# Side-chain swaps in a minibinder for a CinA C-terminal domain-containing protein

The target is a bacterial CinA C-terminal domain-containing protein.

Target sequence: MEEVLRQLAGALGEALTARGWMLGCAESCTGGLLASVLTDAPGASAWFGGGVVAYANGIKRDVLGVPQVILDTKGAVSRESVLAMARGARGVLRADVAVAISGVAGPSGGTPQKPVGTVWMAWEGPDFTEVQRFQFAGDRLAVKRLAVAEAMEGLLALARQAAGPQA

Starting binder sequence: DLEADYERFSAIEDDEAFFRAIVRRFEERLGEAFSDEEFERMRREVLERLSRMPPDEKQVYRFKLFLGFYGEIDRRLEERRR

All structures and outcomes here are computed predictions, and none has been checked by experiment.

## Binder helices 1 and 4, near the target's Ala137 and N-terminus

Is swapping the binder's glutamate 72 to lysine favourable or unfavourable for binding? Neither; it is predicted to be neutral. Glu72, on helix 4, only grazes the target's Ala137, and lysine finds no lasting partner. A position so loosely involved can apparently carry either charge. The starting sequence remains the working design, the one on which the next swap is made.

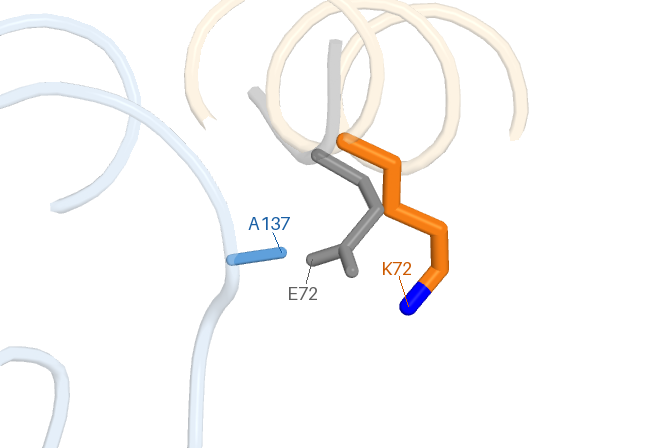
Glutamate 72 to lysine beside the target's Ala137, with the old side chain in gray, the new one in orange and the target in blue. Throughout, dashed lines are the polar contacts of just the one model drawn; the text goes by what most predictions agree on, which may be fewer bonds.

Should changing the binder's glutamine 59 to glutamate be avoided? Not necessarily; predicted binding is about the same. Gln59, on helix 4, rests against the target's Val4 and hydrogen-bonds to its Gln7. Glutamate, similar in shape, keeps the Val4 contact but loses the hydrogen bond, which suggests that this bond contributes little. The working design keeps Gln59.

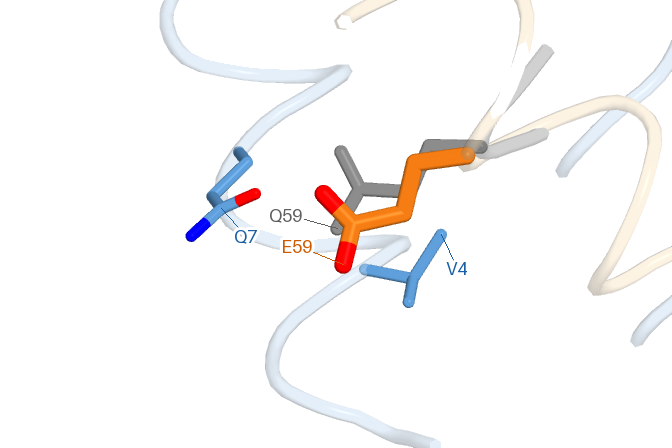
Glutamine 59 to glutamate, with the target's Val4 and Gln7.

Imagine a binder that differs from the working design only by tyrosine 6 to phenylalanine: how would its affinity compare? It is predicted to be higher. On helix 1, both rings lie against the target's Met1 and Val4, so the contacts alone do not explain the gain. One plausible reading is that these nonpolar neighbours suit a ring without a hydroxyl group, which is costly to shield from water. Phe6 joins the working design.

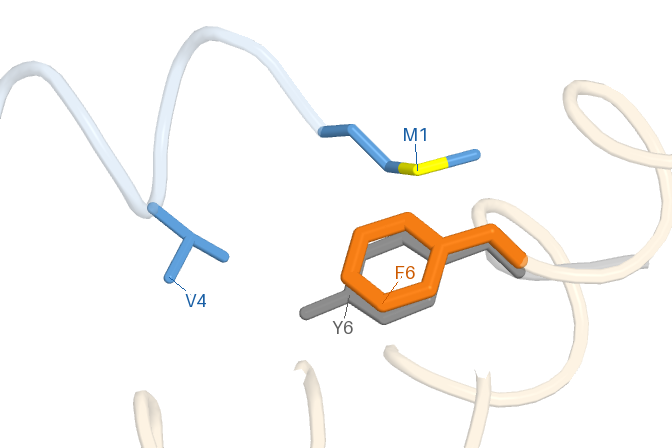
Tyrosine 6 to phenylalanine, with the target's Met1 and Val4.

## Across the target's helices, from Val4 to Glu153

Does the binder hold the target better with phenylalanine 63 changed to valine? No, it is predicted to bind far worse. Phe63 extends from helix 4 to the target's Met1, Val4 and Leu5. With valine, the complex cannot be placed reliably, so there are no new contacts to describe. Valine is also hydrophobic, but is probably too short to cover this patch. Phe63 stays.

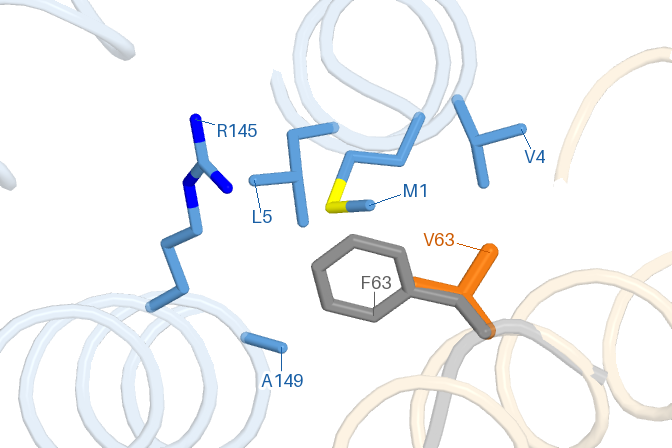
Phenylalanine 63 to valine, with the target's Met1, Val4, Leu5, Arg145 and Ala149.

As a best estimate, does swapping the binder's glutamine 59 to alanine strengthen, weaken or preserve binding? It preserves it, by this prediction. Alanine gives up the hydrogen bond to the target's Gln7 and only brushes Val4, where glutamine sits snugly. Since most of the side chain can go without a clear cost, position 59 seems to bear little of the load. The swap is not carried forward.

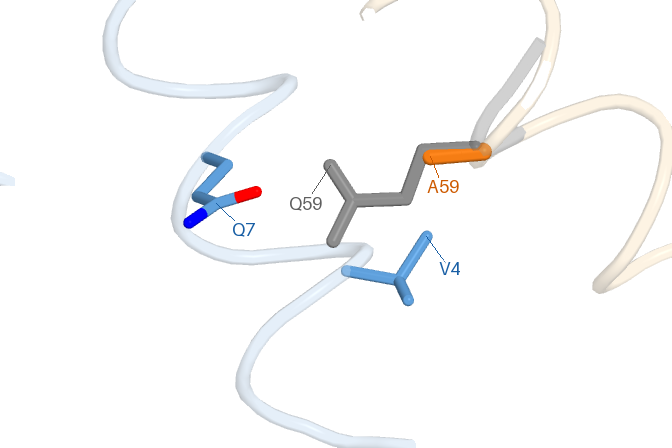
Glutamine 59 to alanine, with the target's Val4 and Gln7.

Is lysine 64 to arginine a favourable or an unfavourable swap in the binder? Unfavourable, with a large predicted loss of binding. Lys64, on helix 4, lies along the target's Leu146 and Glu150 and forms salt bridges with Glu150 and Glu153. Arginine keeps the positive charge, yet yields no dependable model of the complex. Its longer reach and broad, flat tip may fit poorly where lysine's compact amino group meets the glutamates. The working design retains Lys64.

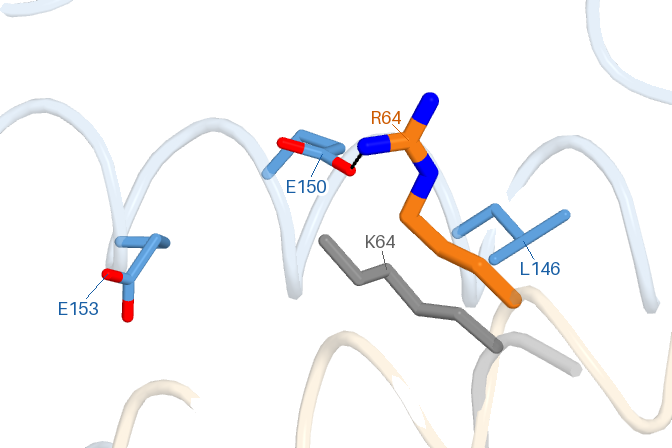
Lysine 64 to arginine, with the target's Leu146, Glu150 and Glu153.

Should swapping the binder's phenylalanine 63 to glycine be avoided? Yes, predicted binding drops sharply. Glycine has no side chain to replace the ring against the target's Met1, Val4 and Leu5, and the binder's placement becomes uncertain. Glycine may also loosen the helix, but the similar result with valine points to the missing ring as the shared cause. The swap is dropped.

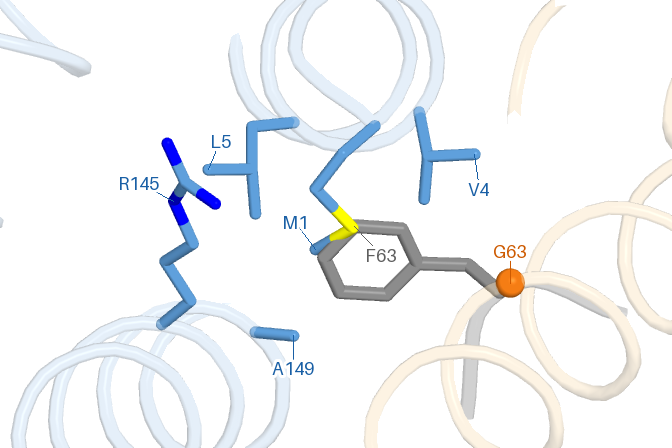
Phenylalanine 63 to glycine, with the target's Met1, Val4, Leu5, Arg145 and Ala149.

Suppose the working design changes only by glutamate 3 to aspartate: how would its affinity compare? It is expected to be roughly unchanged. Glu3, on helix 1, leans on the target's Met1 and forms a salt bridge with its Arg145. The shorter aspartate loses the Met1 contact but still reaches Arg145. That packing therefore looks dispensable, while the value of the salt bridge remains untested. Glu3 stays.

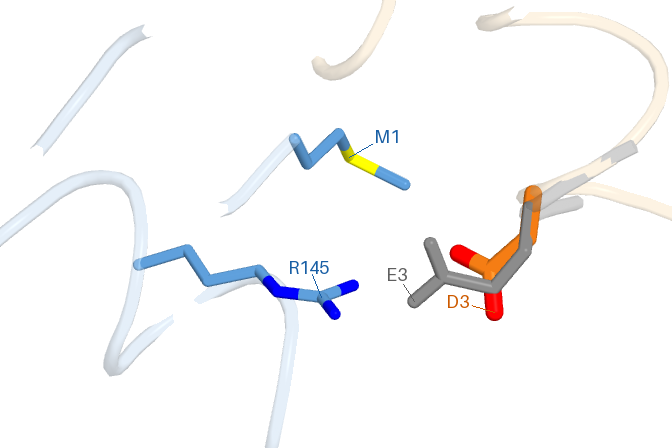
Glutamate 3 to aspartate, with the target's Met1 and Arg145.

Does the binder bind better with lysine 64 changed to histidine? No, the prediction is much worse. No trustworthy bound arrangement emerges for this variant. Histidine is shorter and mostly uncharged at neutral pH, so it is unlikely to reproduce lysine's salt bridges to the target's Glu150 and Glu153. Together with the arginine step, this suggests that the site needs both charge and a suitable shape. Lys64 is kept.

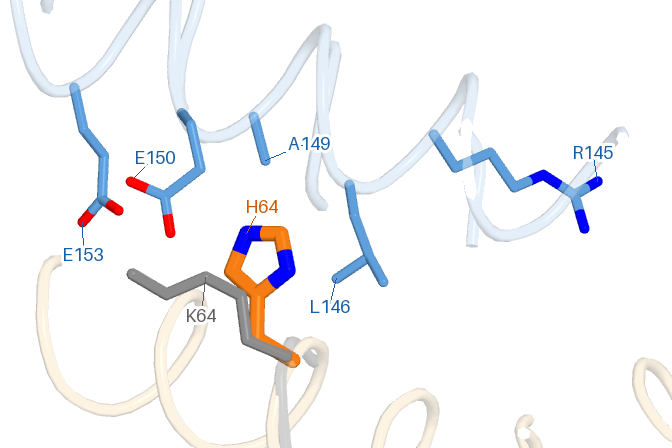
Lysine 64 to histidine, laid onto the working design's pose, with the target's Arg145, Leu146, Ala149, Glu150 and Glu153.

## Binder helix 4, near the target's Met1 and Gln7

Would you estimate that swapping the binder's phenylalanine 66 to threonine strengthens, weakens or preserves binding? It preserves it, according to the computed result. Although Phe66 touches the target's Met1 in the starting model, it has no consistent target contact in the working design, and neither does threonine. Elsewhere, the salt bridge between the binder's Asp56 and the target's Arg160 disappears without an evident penalty, hinting that it matters little. The working design is unchanged.

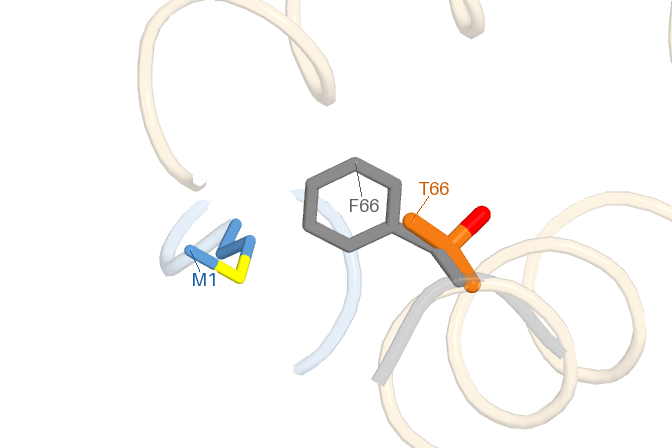
Phenylalanine 66 to threonine, with the target's Met1.

Is changing the binder's aspartate 56 to leucine favourable or unfavourable? Favourable: predicted binding improves. Asp56 pairs with the target's Arg160, whereas leucine settles against the target's Gln7 and Leu8. The likely explanation is that covering this stretch of helix with a nonpolar side chain is worth more than a charge pair that must compete with water. Leucine also tends to favour helices more than aspartate does. Leu56 joins Phe6 in the working design.

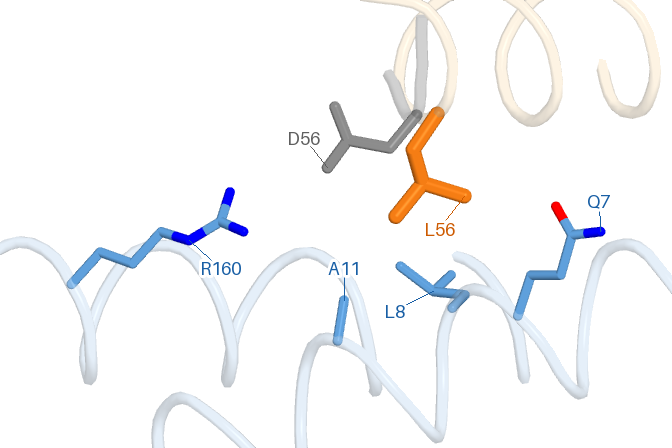
Aspartate 56 to leucine, with the target's Gln7, Leu8, Ala11 and Arg160.

With Leu56 in place, should the binder swap of glutamine 59 to glutamate be avoided? Not necessarily; it is modelled as neutral. Gln59 now only skims the target's Val4 and Gln7, and glutamate keeps just a faint touch on Val4. There seems to be little here to lose, and the added charge finds no partner on the target. Gln59 remains.

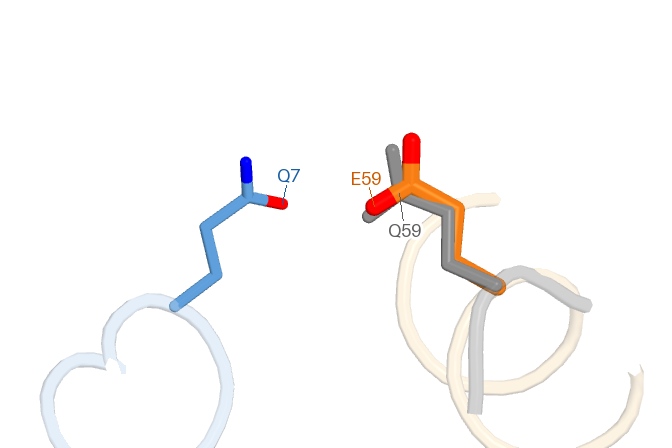
Glutamine 59 to glutamate, with the target's Gln7.

Picture the working design with phenylalanine 66 to tryptophan as its only change: how would affinity compare? It is predicted to be lower. Neither ring makes a lasting contact with the target, so the interface contacts do not account for the loss. Because the smaller threonine is tolerated, one possibility is that tryptophan's bulk disturbs the binder's own packing. The swap is set aside.

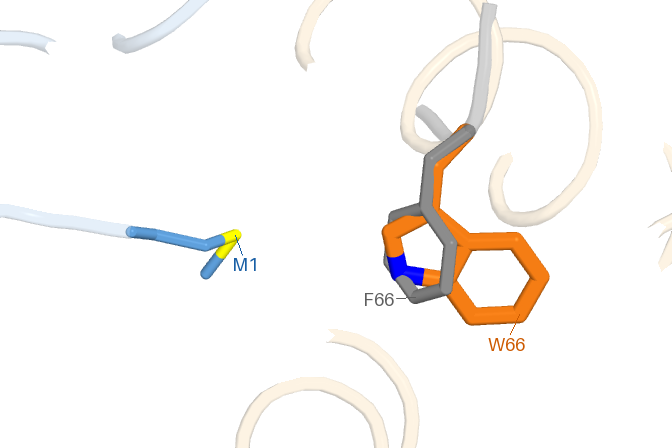
Phenylalanine 66 to tryptophan, with the target's Met1.

## The target's loop at Gly138 and Asp139

Does the binder bind better with aspartate 74 changed to arginine? No, predicted binding is about the same. Asp74, on helix 4, sits close to the target's Asp139, bringing negative charges together. Arginine instead lies against Asp139 and forms a salt bridge with it. These contacts look more attractive and do not explain the neutral result; the cost of immobilising a long side chain and stripping away its water may offset them. Arginine is not adopted.

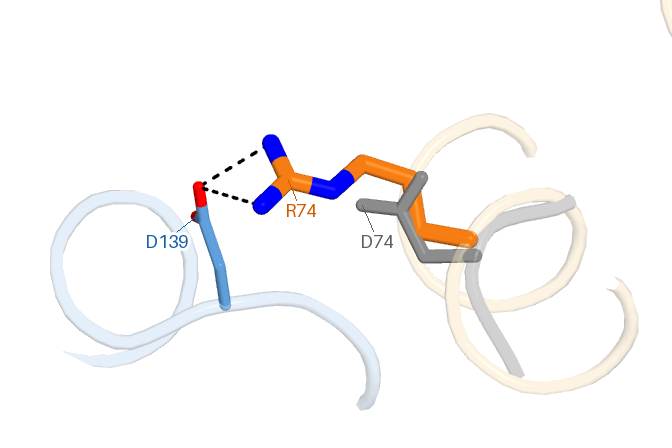
Aspartate 74 to arginine, with the target's Asp139.

What is the best estimate for swapping the binder's aspartate 74 to tyrosine: is binding strengthened, weakened or preserved? Strengthened, by this prediction. Tyrosine removes the negative charge beside the target's Asp139 and rests against both Gly138 and Asp139. Arginine also relieves the repulsion but brings no gain, so the benefit probably involves the way tyrosine fits the loop, where glycine leaves the backbone accessible to a flat ring. Tyr74 enters the working design.

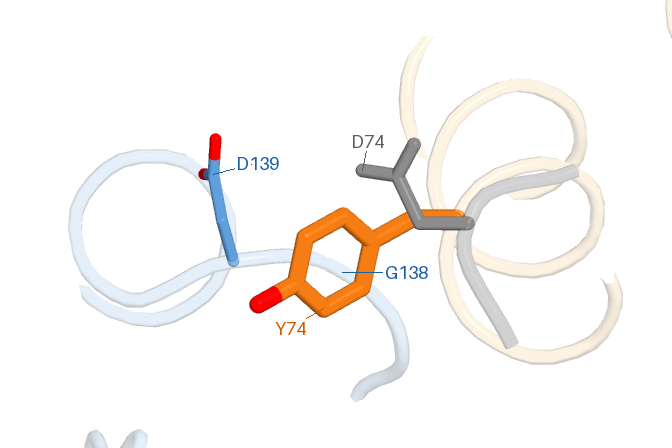
Aspartate 74 to tyrosine, with the target's Gly138 and Asp139.

## The interface as a whole

The best design overall combines tyrosine 6 to phenylalanine, aspartate 56 to leucine and aspartate 74 to tyrosine. It is predicted to bind far better than the starting binder, and its interface is modelled with confidence.

Final binder sequence: DLEADFERFSAIEDDEAFFRAIVRRFEERLGEAFSDEEFERMRREVLERLSRMPPLEKQVYRFKLFLGFYGEIYRRLEERRR

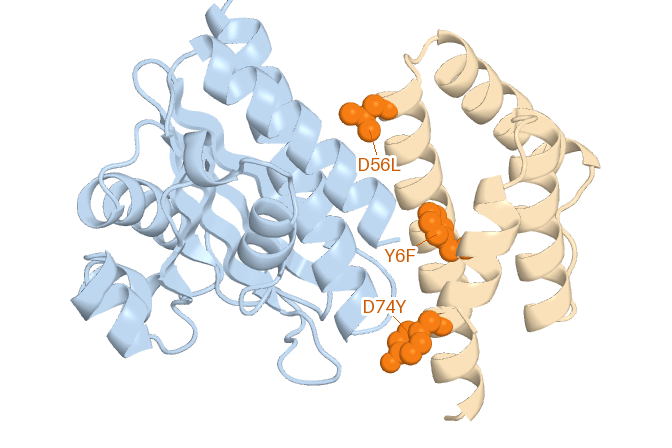
The whole final complex, with the target in pale blue, the binder in pale orange and the side chains that differ from the start as orange spheres.

The predictions favour a binder that covers the target's N-terminal region with nonpolar side chains. The binder's Phe63 is central, with a ring that meets the target's Met1, Val4 and Leu5 and, in the final model, Arg145 and Ala149. Around it, phenylalanine is preferred to tyrosine at binder position 6, and leucine to aspartate at position 56. The binder's Leu2, Val60 and Leu67 add further packing, though no step tests them.

Near the target's acidic residues, the predictions favour a particular shape as well as a compatible charge. Binder position 64 calls for lysine, which reaches the target's Glu150 and Glu153, while position 74 does best with tyrosine against the Gly138 and Asp139 loop. Either acidic side chain at binder position 3 can pair with the target's Arg145, and binder positions 59 and 72 tolerate the swaps tried.

The changes to avoid in the binder, on these predictions, are shrinking Phe63, replacing Lys64 with arginine or histidine, and enlarging Phe66 to tryptophan.